Side-chain substitutions in a minibinder against a putative acyl carrier protein

The target is a putative acyl carrier protein from bacteria.

Target sequence: MNTPLSKDDTRRQVLRILGEIAPEADTTSLRPDVSFRDQLDLDSMDFLNFVVALHKEFHIEIPEADYPKYMTLNGCLTQLSAARS

Starting binder sequence: SEARRRRRRRLRRFLGAGRAFIERFPEEVEGLPEVQEVLRRPLEELDFWSVARVAIRLHPLVERVRERLRRANGGPPQ

Modelled complex:
């Protein structure tokens, strides 16, 4: 059983990864229920890099059906909390 | 903007490299007809999720081939 990160730790890691992928992006005012595409102008290659980084950081496999759920901060927090199960 | 233009150039390079990859290593994508179909389409016909799914599926295949070539001769071509 994996020890879960706190919600605050998970948020920090997701925001760090986003900042590495899109260093021109302002992640300090990110709206948590709005798509990263709309707020950060991410493209498909940015999303690839994001999924790769999430896999590496959180040791998860993300089903294709769940990809859109990872396009908001709250979606990431929900999905990454559930993945520890 | 300059970031948007850079991203667009990166995407064109990815699609070109992906096409070259499936031509050179067809066995790696034999069970993935969707990947092959997306890579044959012009950039104008592709949407965000079509490209993202292909990129994510292709990523480990490219890494596997790169690792195999690295062991054999010290690194794959870019």
């Amino acid at each position: 059983m994996n020890t879960p990160l706190s919600k605050d730790d998970t948020r920090r890691q997701v925001l760090r990864i986003l900042g590495e992928i899109a260093p021109e992006a302002d992640t300090t005012s990110l709206r948590p229920d709005v798509s990263f595409r709309d707020q950060l102008d991410l493209d498909s290659m940015d999303f690839l890099n994001f999924v790769v980084a999430l896999h590496k950081e959180f040791h998860i496999e993300i089903p294709e059906a769940d990809y859109p759920k990872y396009m908001t901060l709250n979606g990431c927090l929900t999905q990454l909390s559930a993945a520890r199960s | 903007s300059e970031a948007r233009r850079r991203r667009r150039r990166r995407l064109r390079r990815f699609l070109g490299a992906g096409r070259a990859f499936i031509e050179r290593f067809p066995e790696e994508v034999e069970g993935l007809p969707e990947v092959q179909e997306v890579l044959r389409r012009p950039l104008e016909e592709l949407d965000f999720w079509s490209v993202a799914r292909v990129a994510i599926r292709l990523h480990p295949l490219v890494e596997r081939v790169r690792e195999r070539l690295r062991r054999a001769n010290g690194g794959p071509p870019q």

All structures and binding effects described here are computed estimates that await experimental confirmation.

Swapping F48N into the starting binder, which serves as the initial template, is predicted to leave it a far weaker binder. The binder's F48, in helix 3, lies against target R37, D43, S44 and F47 and makes a backbone hydrogen bond to S44. With asparagine, no reliable bound arrangement emerges. A small polar amide probably cannot cover the surface that the phenyl ring occupies.

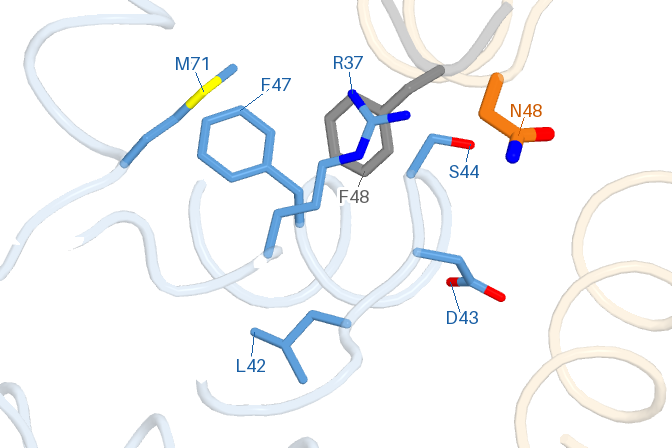
The F48N substitution, with the old side chain in gray, the new one in orange and target residues, including R37, D43, S44 and F47, in blue. Dashes in these pictures mark polar contacts in a single prediction; some don't hold up in repeat predictions, and the text doesn't count them.

Introducing R10L into the template sharply decreases its predicted affinity. In helix 1 of the binder, R10 forms salt bridges with target D43 and D46 and touches M45. The leucine design cannot be placed on the target with confidence. Leucine could suit a neighbouring methionine, but it offers nothing to the carboxylates, which likely explains the loss.

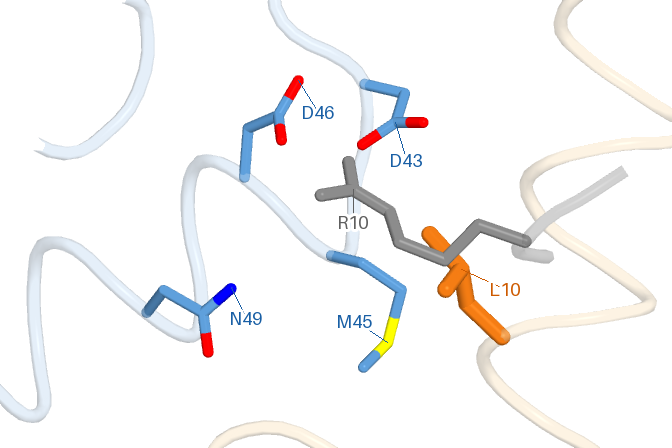
The R10L substitution beside target D43, M45, D46 and N49.

The computed outcome of A55V for engagement of the target is a loss. The binder's A55 meets target L48, and valine reaches M45 as well, while binder A52 gains a backbone hydrogen bond to target S44. However, binder I56 loses target F47 and L48, and binder R53 loses target E64. The branched side chain may shift helix 3 at its neighbours' expense, and alanine stays.

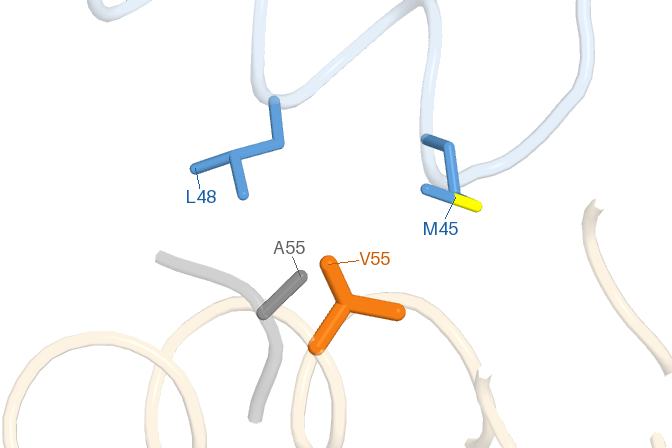
The A55V substitution with target M45 and L48.

In the calculations, F48M with A55I appears to compromise binding severely. The template sets the F48 ring against the target surface around S44 and F47, and A55 against target L48, whereas the new design has no dependable placement. Losing the ring and crowding position 55 are both plausible causes, which this pair cannot separate.

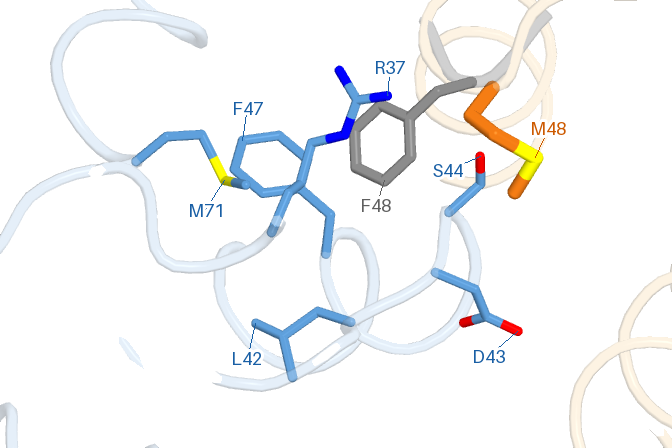
The F48M substitution, laid onto the template's pose, with target R37, D43, S44 and F47 among the residues shown.

Swapping in R7Y is expected to make a much stronger binder. R7, in binder helix 1, forms salt bridges with target E24 and D46 and touches D43. Tyrosine gives up those bridges, rests against target D43 and S44, and hydrogen bonds to S44. Binder F48 also gains target L42, while binder R4 loses its salt bridge to target D41. A ring bearing a hydroxyl seems to fit this spot better than a flexible positive charge, despite the acidic surroundings. This design becomes the template.

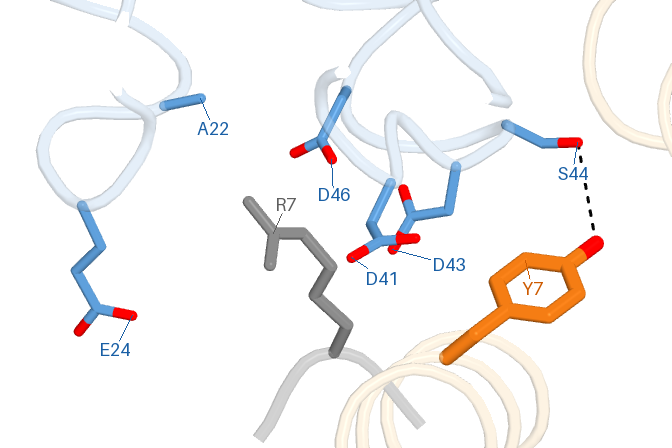
The R7Y substitution near target E24, D41, D43, S44 and D46.

Introducing L32Q into the new template leaves its predicted affinity essentially unchanged. Position 32 lies in a binder loop, where neither leucine nor glutamine makes lasting contact with the target, so the change in polarity probably goes unfelt at the interface. The substitution is not carried forward.

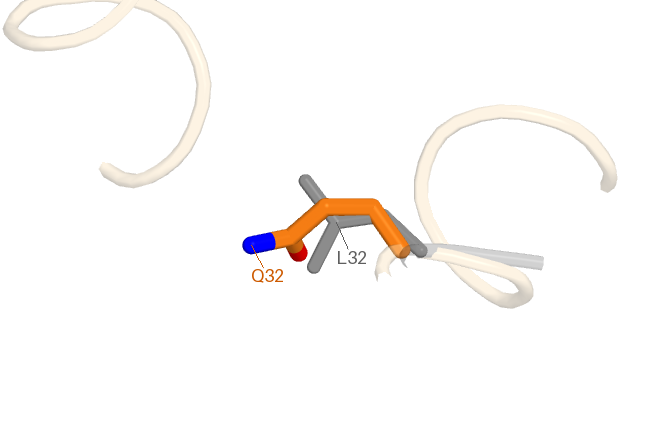
The L32Q substitution, with no target residue close enough to be drawn.

The modelled outcome of F48L with V51I is a large loss. Binder F48 now contacts target R37, L42, D43, S44, F47 and M71, and binder V51 sits against target S44. The altered binder finds no convincing bound position. Leucine is hydrophobic but lacks the ring's broad face, and isoleucine adds bulk beside the serine, so either could contribute.

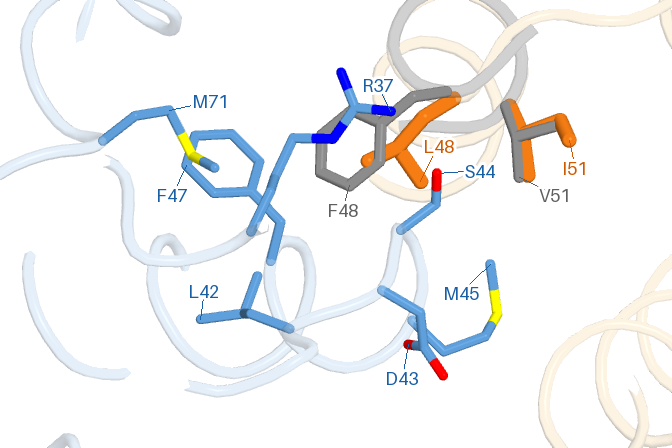
The F48L and V51I substitutions, laid onto the template's pose, near target R37, S44, M45, F47 and M71.

According to the prediction, W49F greatly compromises binding. The binder's W49, in helix 3, lies against a largely hydrophobic patch formed by target F47, Y67, P68 and M71. With phenylalanine, the complex is no longer modelled reliably. Aromatic character alone seems insufficient, and the larger indole is probably needed to span the patch.

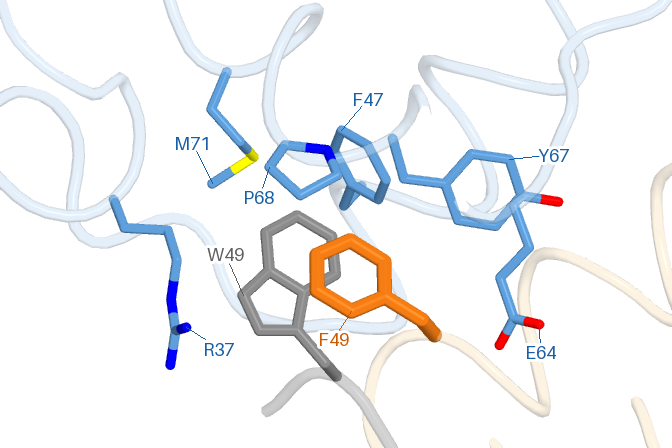
The W49F substitution with target residues including F47, Y67, P68 and M71.

Swapping in H59Y is predicted to leave a much weaker binder. Histidine at this position in binder helix 3 touches target L48 and V52, and tyrosine touches the same residues. The contacts therefore do not explain the loss, and the template keeps histidine.

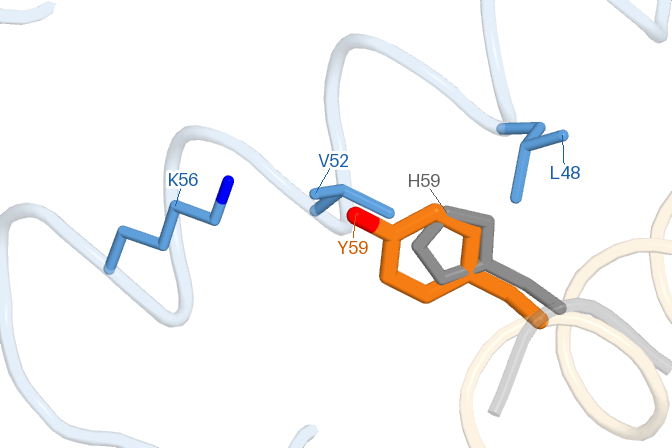
The H59Y substitution beside target L48, V52 and K56.

Introducing R10N greatly decreases the computed affinity. Where the binder's arginine pairs with target D43 and D46 and lies along M45, asparagine holds no persistent contact. Since both a nonpolar and a neutral polar replacement fare badly, the position appears to depend on arginine's reach and positive charge.

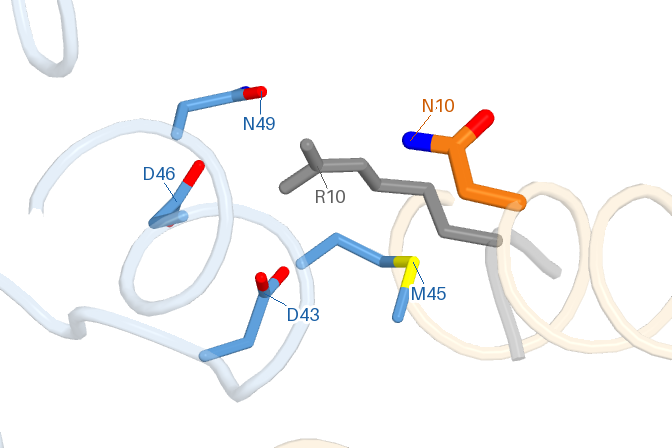
The R10N substitution with target D43, M45, D46 and N49.

The predicted outcome of F48Q with R57Y is a severe loss of engagement. The pair removes both the binder's ring beside target S44 and F47 and the charge with which binder R57 pairs with target E64, and no trustworthy complex results. The earlier F48N design makes glutamine a likely cause, but the cost of R57Y itself is unknown.

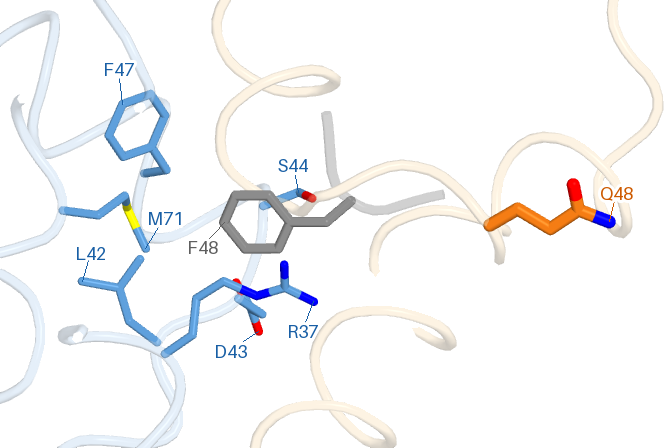
The F48Q substitution, laid onto the template's pose, near target R37, L42, D43, S44, F47 and M71.

In the modelling, V51I alone appears to compromise binding. Valine and isoleucine at this binder position both touch target S44, but with isoleucine the backbone hydrogen bond from binder F48 to that serine disappears. The extra carbon may hold helix 3 away from the target, echoing the cost of enlarging binder A55 one turn along.

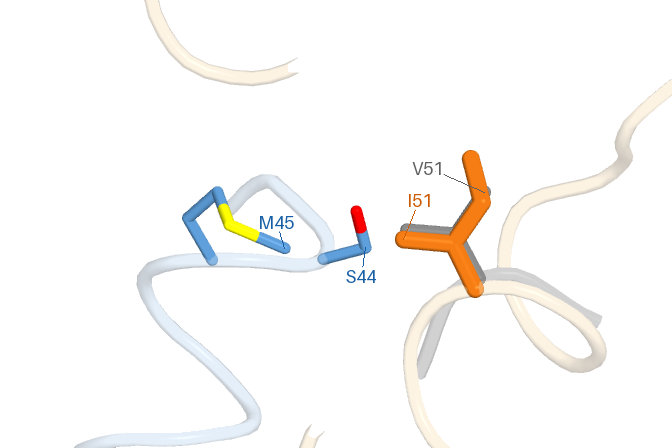
The binder's V51I substitution beside target S44 and M45.

Swapping in Y7H and I56V is expected to weaken the binder. Histidine keeps contact with target D43 but exchanges tyrosine's interactions with S44 for contact with D41 and a hydrogen bond to its backbone. Valine retains target L48, V51 and Y67 but no longer reaches F47, which binder A52 now touches. Either smaller side chain could account for the decline, and neither is kept.

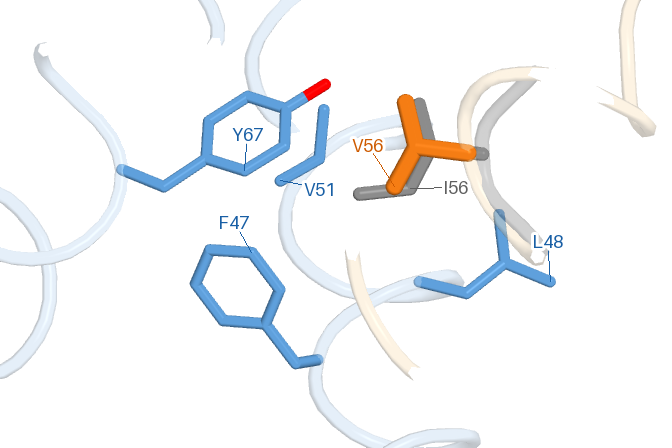
The I56V substitution with target F47, L48, V51 and Y67.

Introducing P60L and L61I increases the predicted affinity. Neither binder position, both in helix 3, has a lasting target contact in the template. Afterwards L60 rests against target H55, I61 still makes no steady contact, and binder Y7 gains target M45. Leucine plausibly extends the interface, and removing proline may regularize the helix, although neither substitution is tested alone. Both join R7Y in the template.

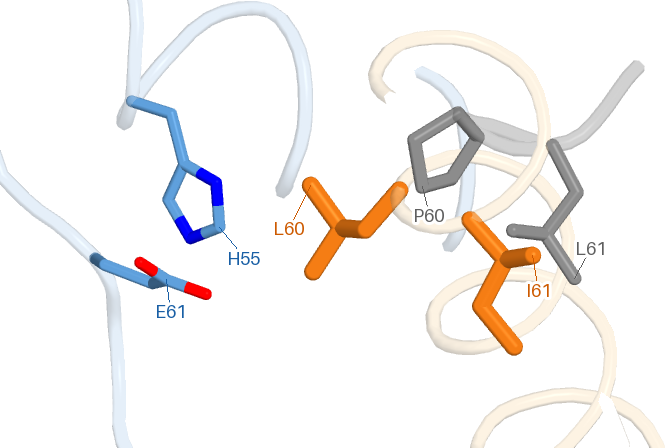
The P60L and L61I substitutions near target H55 and E61.

The computed outcome of R10V with F14G is a large loss. In this template, binder R10 forms a salt bridge with target D46, and both R10 and F14 lie against target M45. The substituted binder cannot be positioned reliably. Valine removes the charge, while glycine removes the ring and may loosen helix 1, and their separate effects are unresolved.

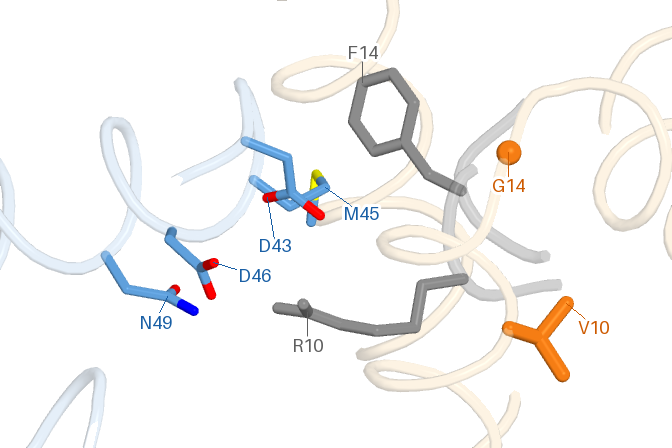
The R10V and F14G substitutions with target D43, M45, D46 and N49.

By prediction, F14Y with R53L strongly compromises binding. Tyrosine keeps the contact with target M45 and adds L48, leucine touches target Y67 where arginine touched E64, and binder H59 loses target L48. A hydroxyl among nonpolar groups may be costly, as may removing a positive charge near a glutamate, but neither explanation is isolated.

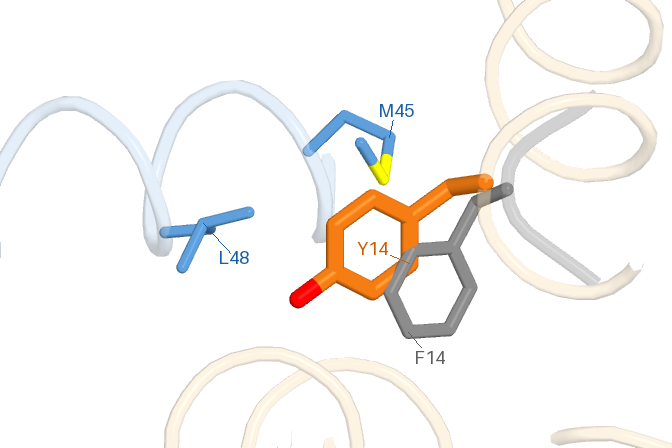
The F14Y substitution beside target M45 and L48.

Swapping in F48M alone is predicted to leave a far weaker binder. The phenylalanine's contacts with target R37, L42, D43, S44, F47 and M71 give way to an uncertain placement, so methionine is damaging even without A55I. A flexible hydrophobic chain fares poorly here, as the polar asparagine does, which suggests that the flat, rigid ring is what matters.

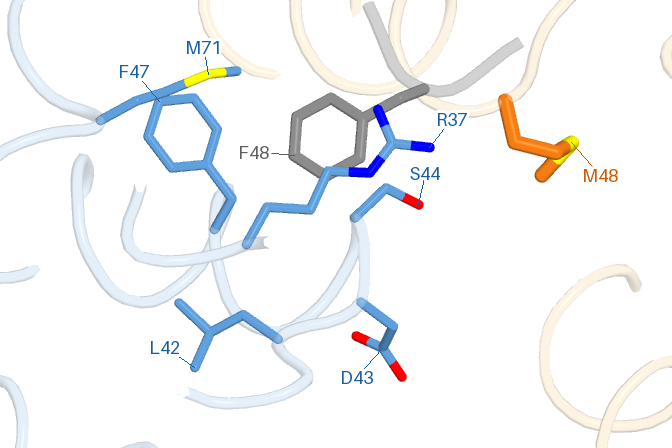
The F48M substitution with target R37, L42, D43, S44, F47 and M71.

The best design overall carries R7Y, P60L and L61I. It is predicted to bind far better than the starting binder, and its interface is modelled with confidence.

Final binder sequence: SEARRRYRRRLRRFLGAGRAFIERFPEEVEGLPEVQEVLRRPLEELDFWSVARVAIRLHLIVERVRERLRRANGGPPQ

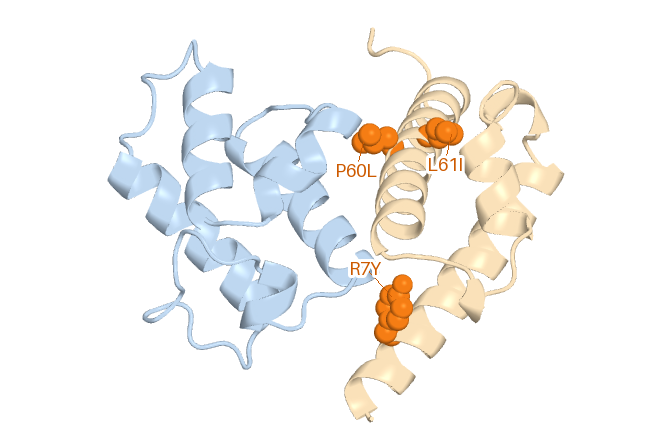
The whole final complex, with the target in pale blue, the binder in pale orange and the side chains that differ from the start as orange spheres.

Against this target, the predictions favor a binder anchored by aromatic residues in helix 3: phenylalanine at 48 against the surface around target S44 and F47, and tryptophan at 49 across target F47, Y67, P68 and M71. Close by they favor compact side chains, with binder V51 against target S44 and binder A55 against target L48. Further along, binder I56 covers target F47, L48, V51 and Y67, and binder H59 meets target L48 and V52. Binder L60, favored in combination with I61, reaches target H55. Binder R53 and R57 engage target E64, although their individual importance is untested.

In helix 1, the predictions favor arginine at 10 to pair with target D46, but tyrosine over arginine at 7. In the final model that tyrosine lies against target D43 and M45 without its earlier hydrogen bond to S44, so its value may lie mainly in the fit of the ring. Binder R10, L11 and F14 also gather around target M45. The changes to avoid, on these estimates, are replacing the ring at binder position 48, shrinking the one at 49, removing the arginine at 10, enlarging 51 or 55, and placing tyrosine at 59.